User: The target is a polymer-forming cytoskeletal protein from Cryptobacteroides: MAKIEQAANVNLVSRISAGTYFKGEIVSPNDLRIDGKFDGSIISEGKVVIGESAEVNARIVCVNADVWGKTRGSFVVKDIMAIKSDCAVEGELKVRRLIVELGASFNGTCKMISEQEYDKAASEMVQSGEKPRAAAPQNPKKE

The starting design is a 64-residue minibinder: NVLPPKNFNEYFFMMAEKFEKELKKEYGLEDLELQAVVLEAKDGYLHFTHHFSNGKPYTKKVPA

Predicted structure:
């Protein structure tokens, strides 16, 4: 009769804690919270939160992003990217809606995209990050 | 449609500051603090929605 299931199975949020350095790629259907140092790629079907103590250098594909910490790289965000007070973002942003709070800064480019443009931009960023070794696709129609 | 400005960060802060000043004068908000600016491309325009410390949004737009 006892429920041994903690709340983790209901609302999964993957977290990289402060003090951790991760280098690599995260692919997740769930929300992510990064409080540590991250280098690489993040592909989430949910919300990505970059915490105040975080230092992130990454290509990020997600639905929503809240940035409280120092971030450098590229974002492709399906809906809303919020750059919170007194944080800094550098790089290229492709977002539907950008929120810039008082004291936030960003340096780089921002392209406002639609949902249709998101699918293409996300696919392009994923392909760029993979750097495929020319595993030639079978194309029966063209060379 | 999306407008990819060549110097986006310079353009964004310039326009956000310009609209902040205009909105403050137009609506009498000079004693309020700007808390956030929301940018969205919609219906052929770039929408700059300013949120002041009174919690109310005020929008300016330019052709995209």
């Amino acid at each position: 009769m006892a429920k041994i299931e903690q709340a983790a199975n209901v609302n999964l949020v993957s977290r990289i804690s402060a003090g951790t350095y991760f280098k690599g790629e995260i692919v997740s259907p769930n929300d992510l919270r990064i409080d540590g140092k991250f280098d690489g790629s993040i592909i989430s079907e949910g919300k990505v939160v970059i915490g105040e103590s975080a230092e992130v250098n990454a290509r990020i594909v997600c639905v929503n992003a809240d940035v409280w910490g120092k971030t450098r790289g590229s974002f492709v965000v399906k809906d809303i990217m919020a750059i919170k007070s007194d944080c800094a973002v550098e790089g290229e942003l492709k977002v539907r809606r950008l929120i810039v709070e008082l004291g936030a800064s960003f340096n780089g480019t921002c392209k406002m995209i639609s949902e249709q443009e998101y699918d293409k931009a996300a696919s392009e960023m994923v392909q760029s990050g993979e750097k495929p070794r020319a595993a030639a696709p079978q194309n029966p129609k063209k060379e | 449609n999306v407008l990819p400005p060549k110097n986006f960060n310079e353009y964004f802060f310039m326009m956000a500051e310009k609209f902040e000043k205009e909105l403050k004068k137009e609506y009498g908000l000079e004693d309020l603090e700007l808390q956030a600016v929301v940018l969205e491309a919609k219906d052929g325009y770039l929408h700059f929605t300013h949120h002041f410390s009174n919690g109310k949004p005020y929008t300016k737009k330019v052709p995209a």

Where do they meet?

Model: The binder's first strand runs alongside a target strand, with Q35, V37 and L39 making backbone hydrogen bonds to target L102, V100 and L98. Binder E40 forms salt bridges with target R96 and R97, while F12 and F13, on the binder's first helix, cover target V100 and F106. These structures and all the outcomes are computed, with no measurement to confirm them.

User: How does the first trial, F13V/L34W, fare?

Model: It scores below the start. Binder F13 rests against target V100 and F106, and loop residue L34 grazes target L102. The variant has no reliable pose. Valine may leave a hydrophobic gap, but its effect cannot be separated from the tryptophan's.

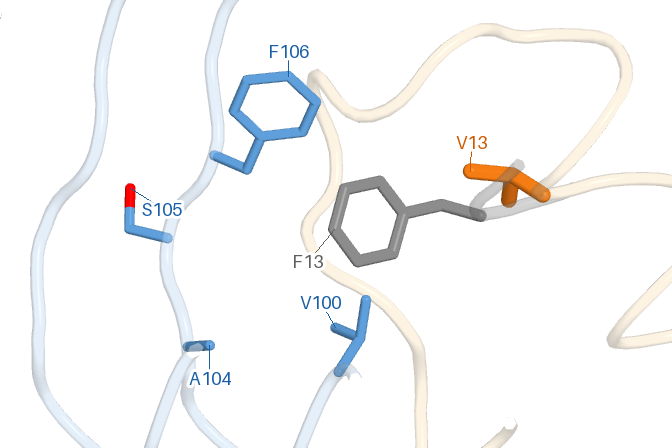
F13V near target V100 and F106, with the old side chain gray, the new one orange and target residues blue. Each close-up shows one of several predicted models, with close polar atoms joined by dashes; the description keeps to bonds found in a majority of the models.

User: What about E40K?

Model: Predicted affinity is far lower. The strand's glutamate pairs with target R96 and R97, so lysine probably turns attraction into repulsion, though no dependable structure shows this.

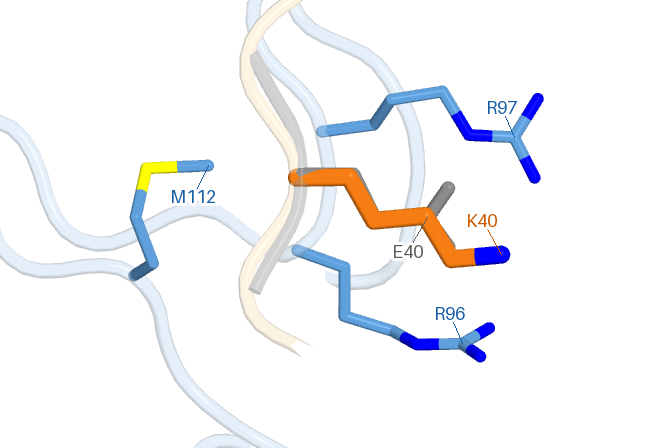
E40K beside target R96, R97 and M112.

User: And L39N?

Model: The calculation strongly disfavors it. Binder L39 bonds to target L98 through its backbone and leans on target M112. The variant cannot be placed with confidence, but polar asparagine is presumably a poor partner for methionine.

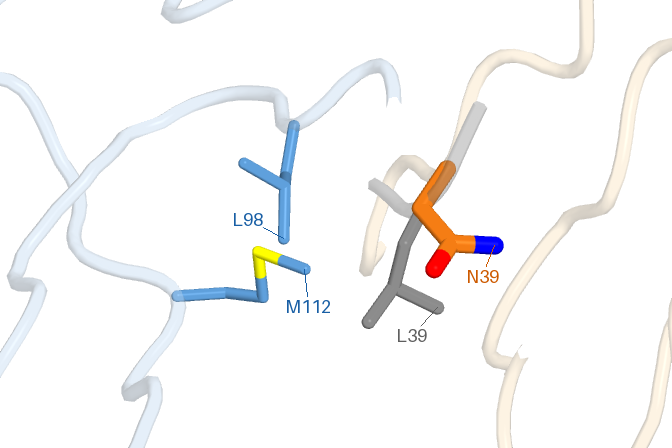
L39N with target L98 and M112.

User: What does L34P/E40H do?

Model: It scores below the start, with an uncertain pose. Mostly neutral histidine would weaken the salt bridges to target R96 and R97, and proline could constrain the loop near target L102. Either may contribute.

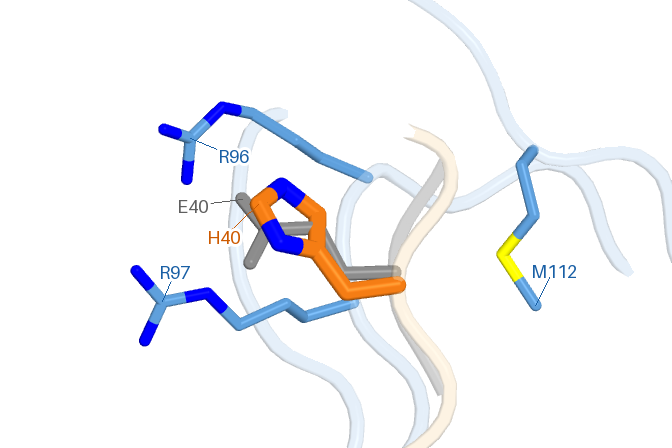
E40H beside target R96, R97 and M112.

User: How about L3V/V37L?

Model: Predicted affinity is much lower. Binder L3, in a loop, has no stable target contact, whereas V37 pairs with target V100. Leucine favors strands less than valine does, a possible cause, but the mutations come together and yield no trustworthy pose.

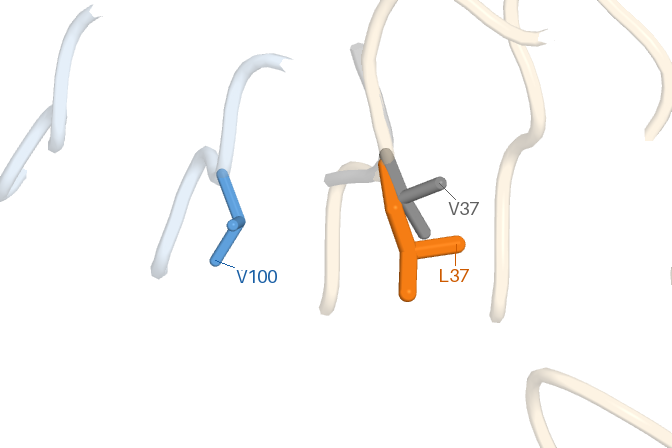
V37L opposite target V100.

User: And F12Y?

Model: The calculation disfavors it. Binder F12 nestles against target V100 and F106, where tyrosine's hydroxyl may be costly to bury. The new contacts remain uncertain.

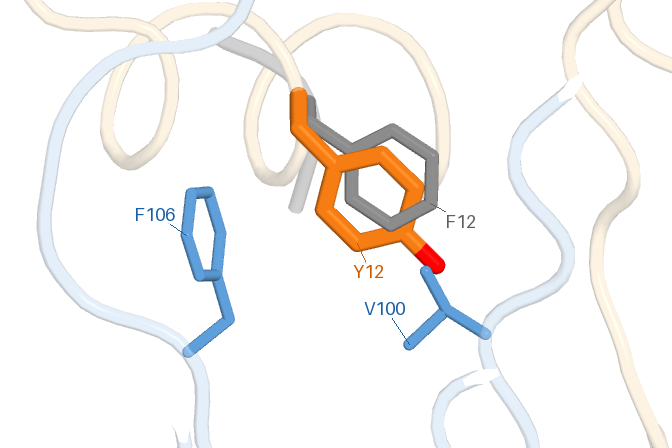
F12Y beside target V100 and F106.

User: What happens with E33R?

Model: It scores above the start and becomes the running best. The loop glutamate makes no lasting contact, and arginine only brushes target L102, so the contacts hardly explain the gain.

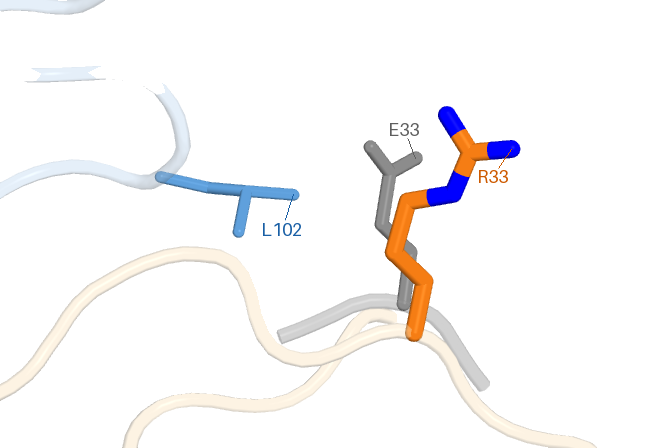
E33R near target L102.

User: And Q35E on top of that?

Model: It is disfavored, so Q35 stays. This strand position keeps its backbone bond to target L102. The contacts show no cause, though the new negative charge might be repelled by nearby target E101.

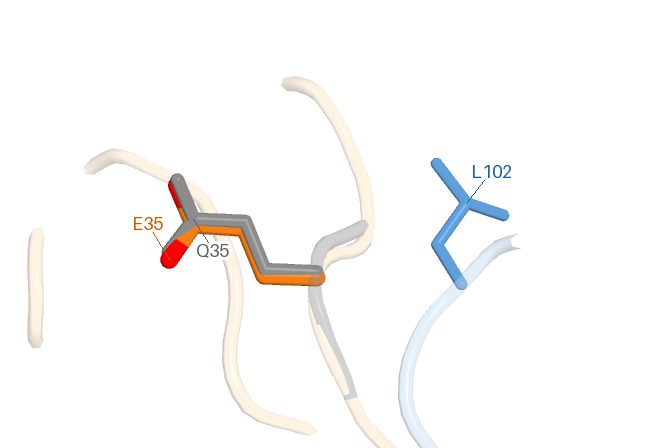
Q35E opposite target L102.

User: How does A36Y/L39I compare?

Model: It scores far below the running best. On the binder strand, A36 touches target E101 and L39 meets target L98 and M112. The variant's placement is unresolved; either tyrosine's bulk or isoleucine's different branching could spoil the fit.

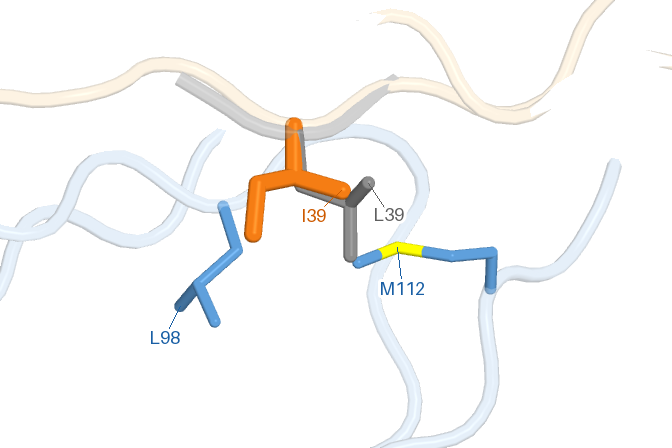
L39I with target L98 and M112.

User: What about K6R/A36P?

Model: This pair is heavily disfavored and has no reliable pose. Binder loop residue K6 makes no lasting contact, so suspicion falls on replacing A36, beside target E101. Proline lacks a backbone amide hydrogen and tends to distort strands.

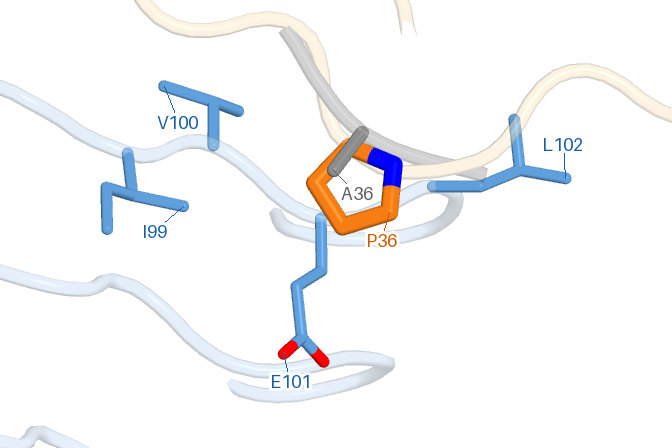
A36P near target I99 and E101, with the variant laid onto the earlier design's pose.

User: And N9S/Q35K?

Model: Predicted affinity is far higher, and both mutations join the running best. In the helix, N9 touches target F106 and bonds to its backbone; S9 contacts target F106 and N107 and hydrogen-bonds to target G108 through both backbone and side chain. Binder F13 also gains contact with target F106. K35 keeps the backbone bond to target L102, and its charge may suit target E101. Neither mutation can take sole credit.

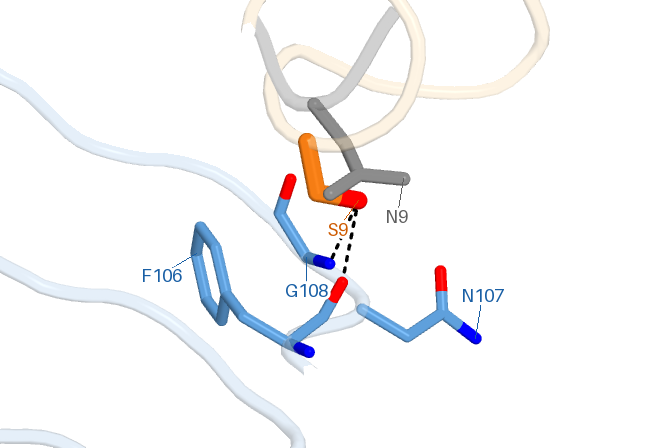
N9S among target F106, N107 and G108.

User: What does N7E change?

Model: It scores about level, so the running best stands. The binder loop loses its hydrogen bond to target N107, which suggests that bond contributes little.

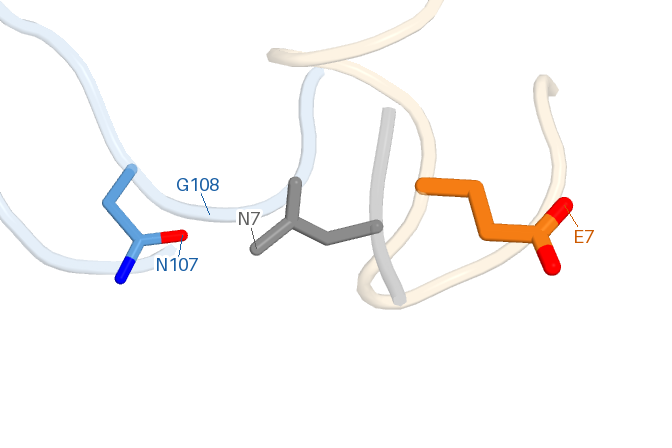
N7E near target N107 and G108.

User: How does F13I/K35W do?

Model: It scores far below the running best. Isoleucine loses F13's contacts with target V100 and F106, while tryptophan preserves the backbone bond to target L102 but removes a positive charge. Both losses could matter.

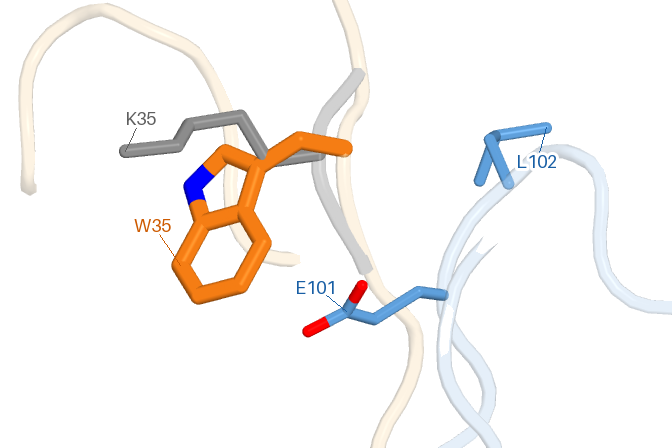
K35W beside target E101 and L102.

User: And F13L alone?

Model: Predicted affinity is lower. Leucine also fails to hold contact with target V100 and F106. Being hydrophobic seems insufficient here without the reach and flat face of phenylalanine.

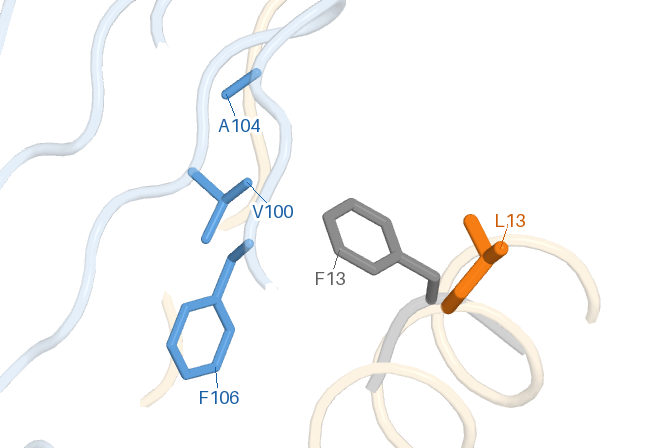
F13L near target V100, A104 and F106.

User: What about its neighbor, F12S?

Model: The calculation strongly disfavors it. In the running best, F12 lies against target V100. Small, polar serine probably leaves that hydrophobic surface uncovered, although the variant's pose is uncertain.

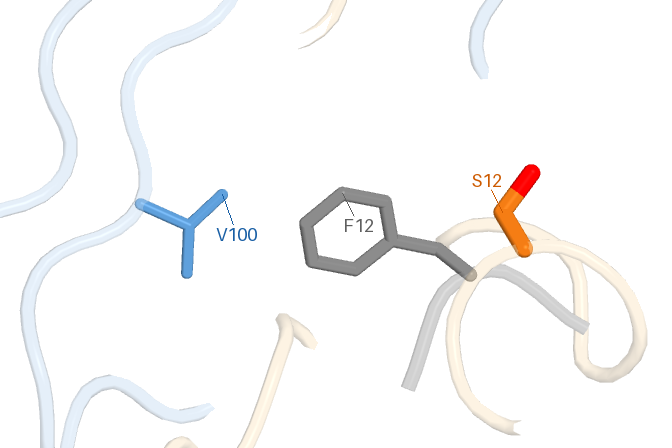
F12S near target V100, with the variant laid onto the earlier design's pose.

User: How does S9W/V38M fare?

Model: Predicted affinity is essentially unchanged, and neither mutation is kept. Tryptophan trades serine's bonds to target G108 for contact with target L93, L98 and C110, still touching F106. On the strand, methionine retains target I99 but loses R97. Binder F8 and L34 gain hydrophobic contacts, while N7 loses its hydrogen bond. Gains and losses may cancel.

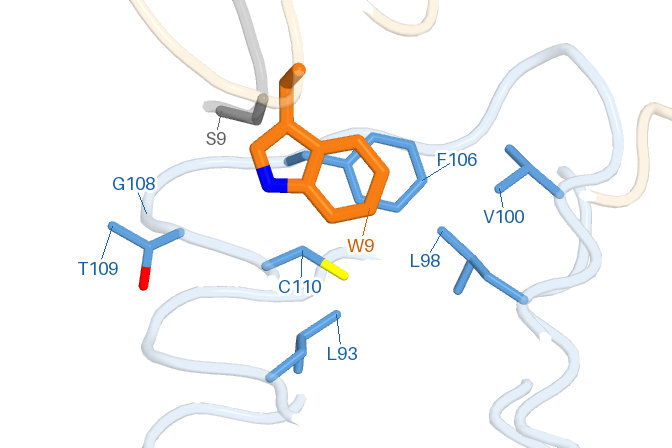
S9W among target L93, L98, F106, G108 and C110.

User: And A36Y by itself?

Model: It is neither favored nor disfavored, so A36 stays. Tyrosine keeps the contact with target E101 and adds target I99. This tolerance points to L39I as the problem in A36Y/L39I, though the surrounding design has since changed.

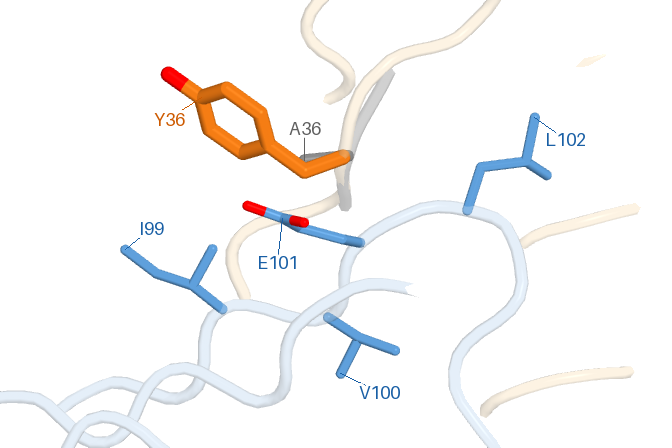
A36Y beside target I99 and E101.

User: What does F8S/A41E do?

Model: It scores far above the running best and replaces it. Binder loop residue F8 sits against target T109 and C110, whereas serine only skims target G108 and T109. Binder N7 gives up its bond to target N107, touches target T109 and forms a backbone hydrogen bond with target C110. On the strand, E41 touches target M112 as alanine does. Removing the ring may let the loop settle, and glutamate may suit the target's nearby arginines, but neither mutation is tested alone.

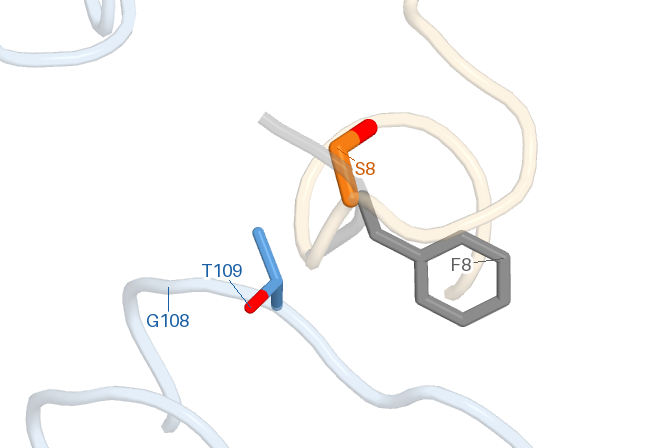
F8S near target G108 and T109, with the old binder laid onto the new pose.

User: Which design is best overall?

Model: The one carrying F8S/N9S/E33R/Q35K/A41E, with a confidently modelled interface and far higher predicted affinity than the start: NVLPPKNSSEYFFMMAEKFEKELKKEYGLEDLRLKAVVLEEKDGYLHFTHHFSNGKPYTKKVPA

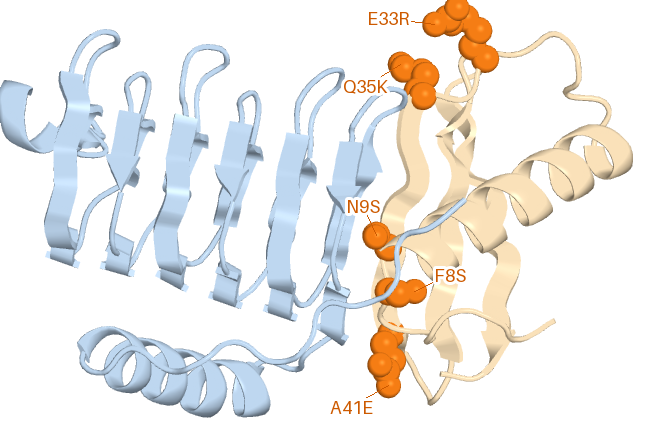
The final complex, with the target pale blue, the binder pale orange and side chains that differ from the start as orange spheres.

User: What does this target want from a binder?

Model: The predictions favor a strand whose positions 35, 37 and 39 pair with the backbone of target L102, V100 and L98. The best design has lysine at 35, valine at 37, leucine at 39 against target M112, and glutamate at 40 facing target R97. Phenylalanines at 12 and 13 cover target V100 and F106. Serines at 8 and 9, each favored alongside another mutation, accompany backbone bonds to target G108 and C110.

The predictions argue against a hydroxyl at 12, smaller side chains at 13, negative charge at 35, a polar residue at 39, positive charge at 40 and probably proline at 36. Extra contact alone, as with tyrosine at 36, need not raise predicted affinity.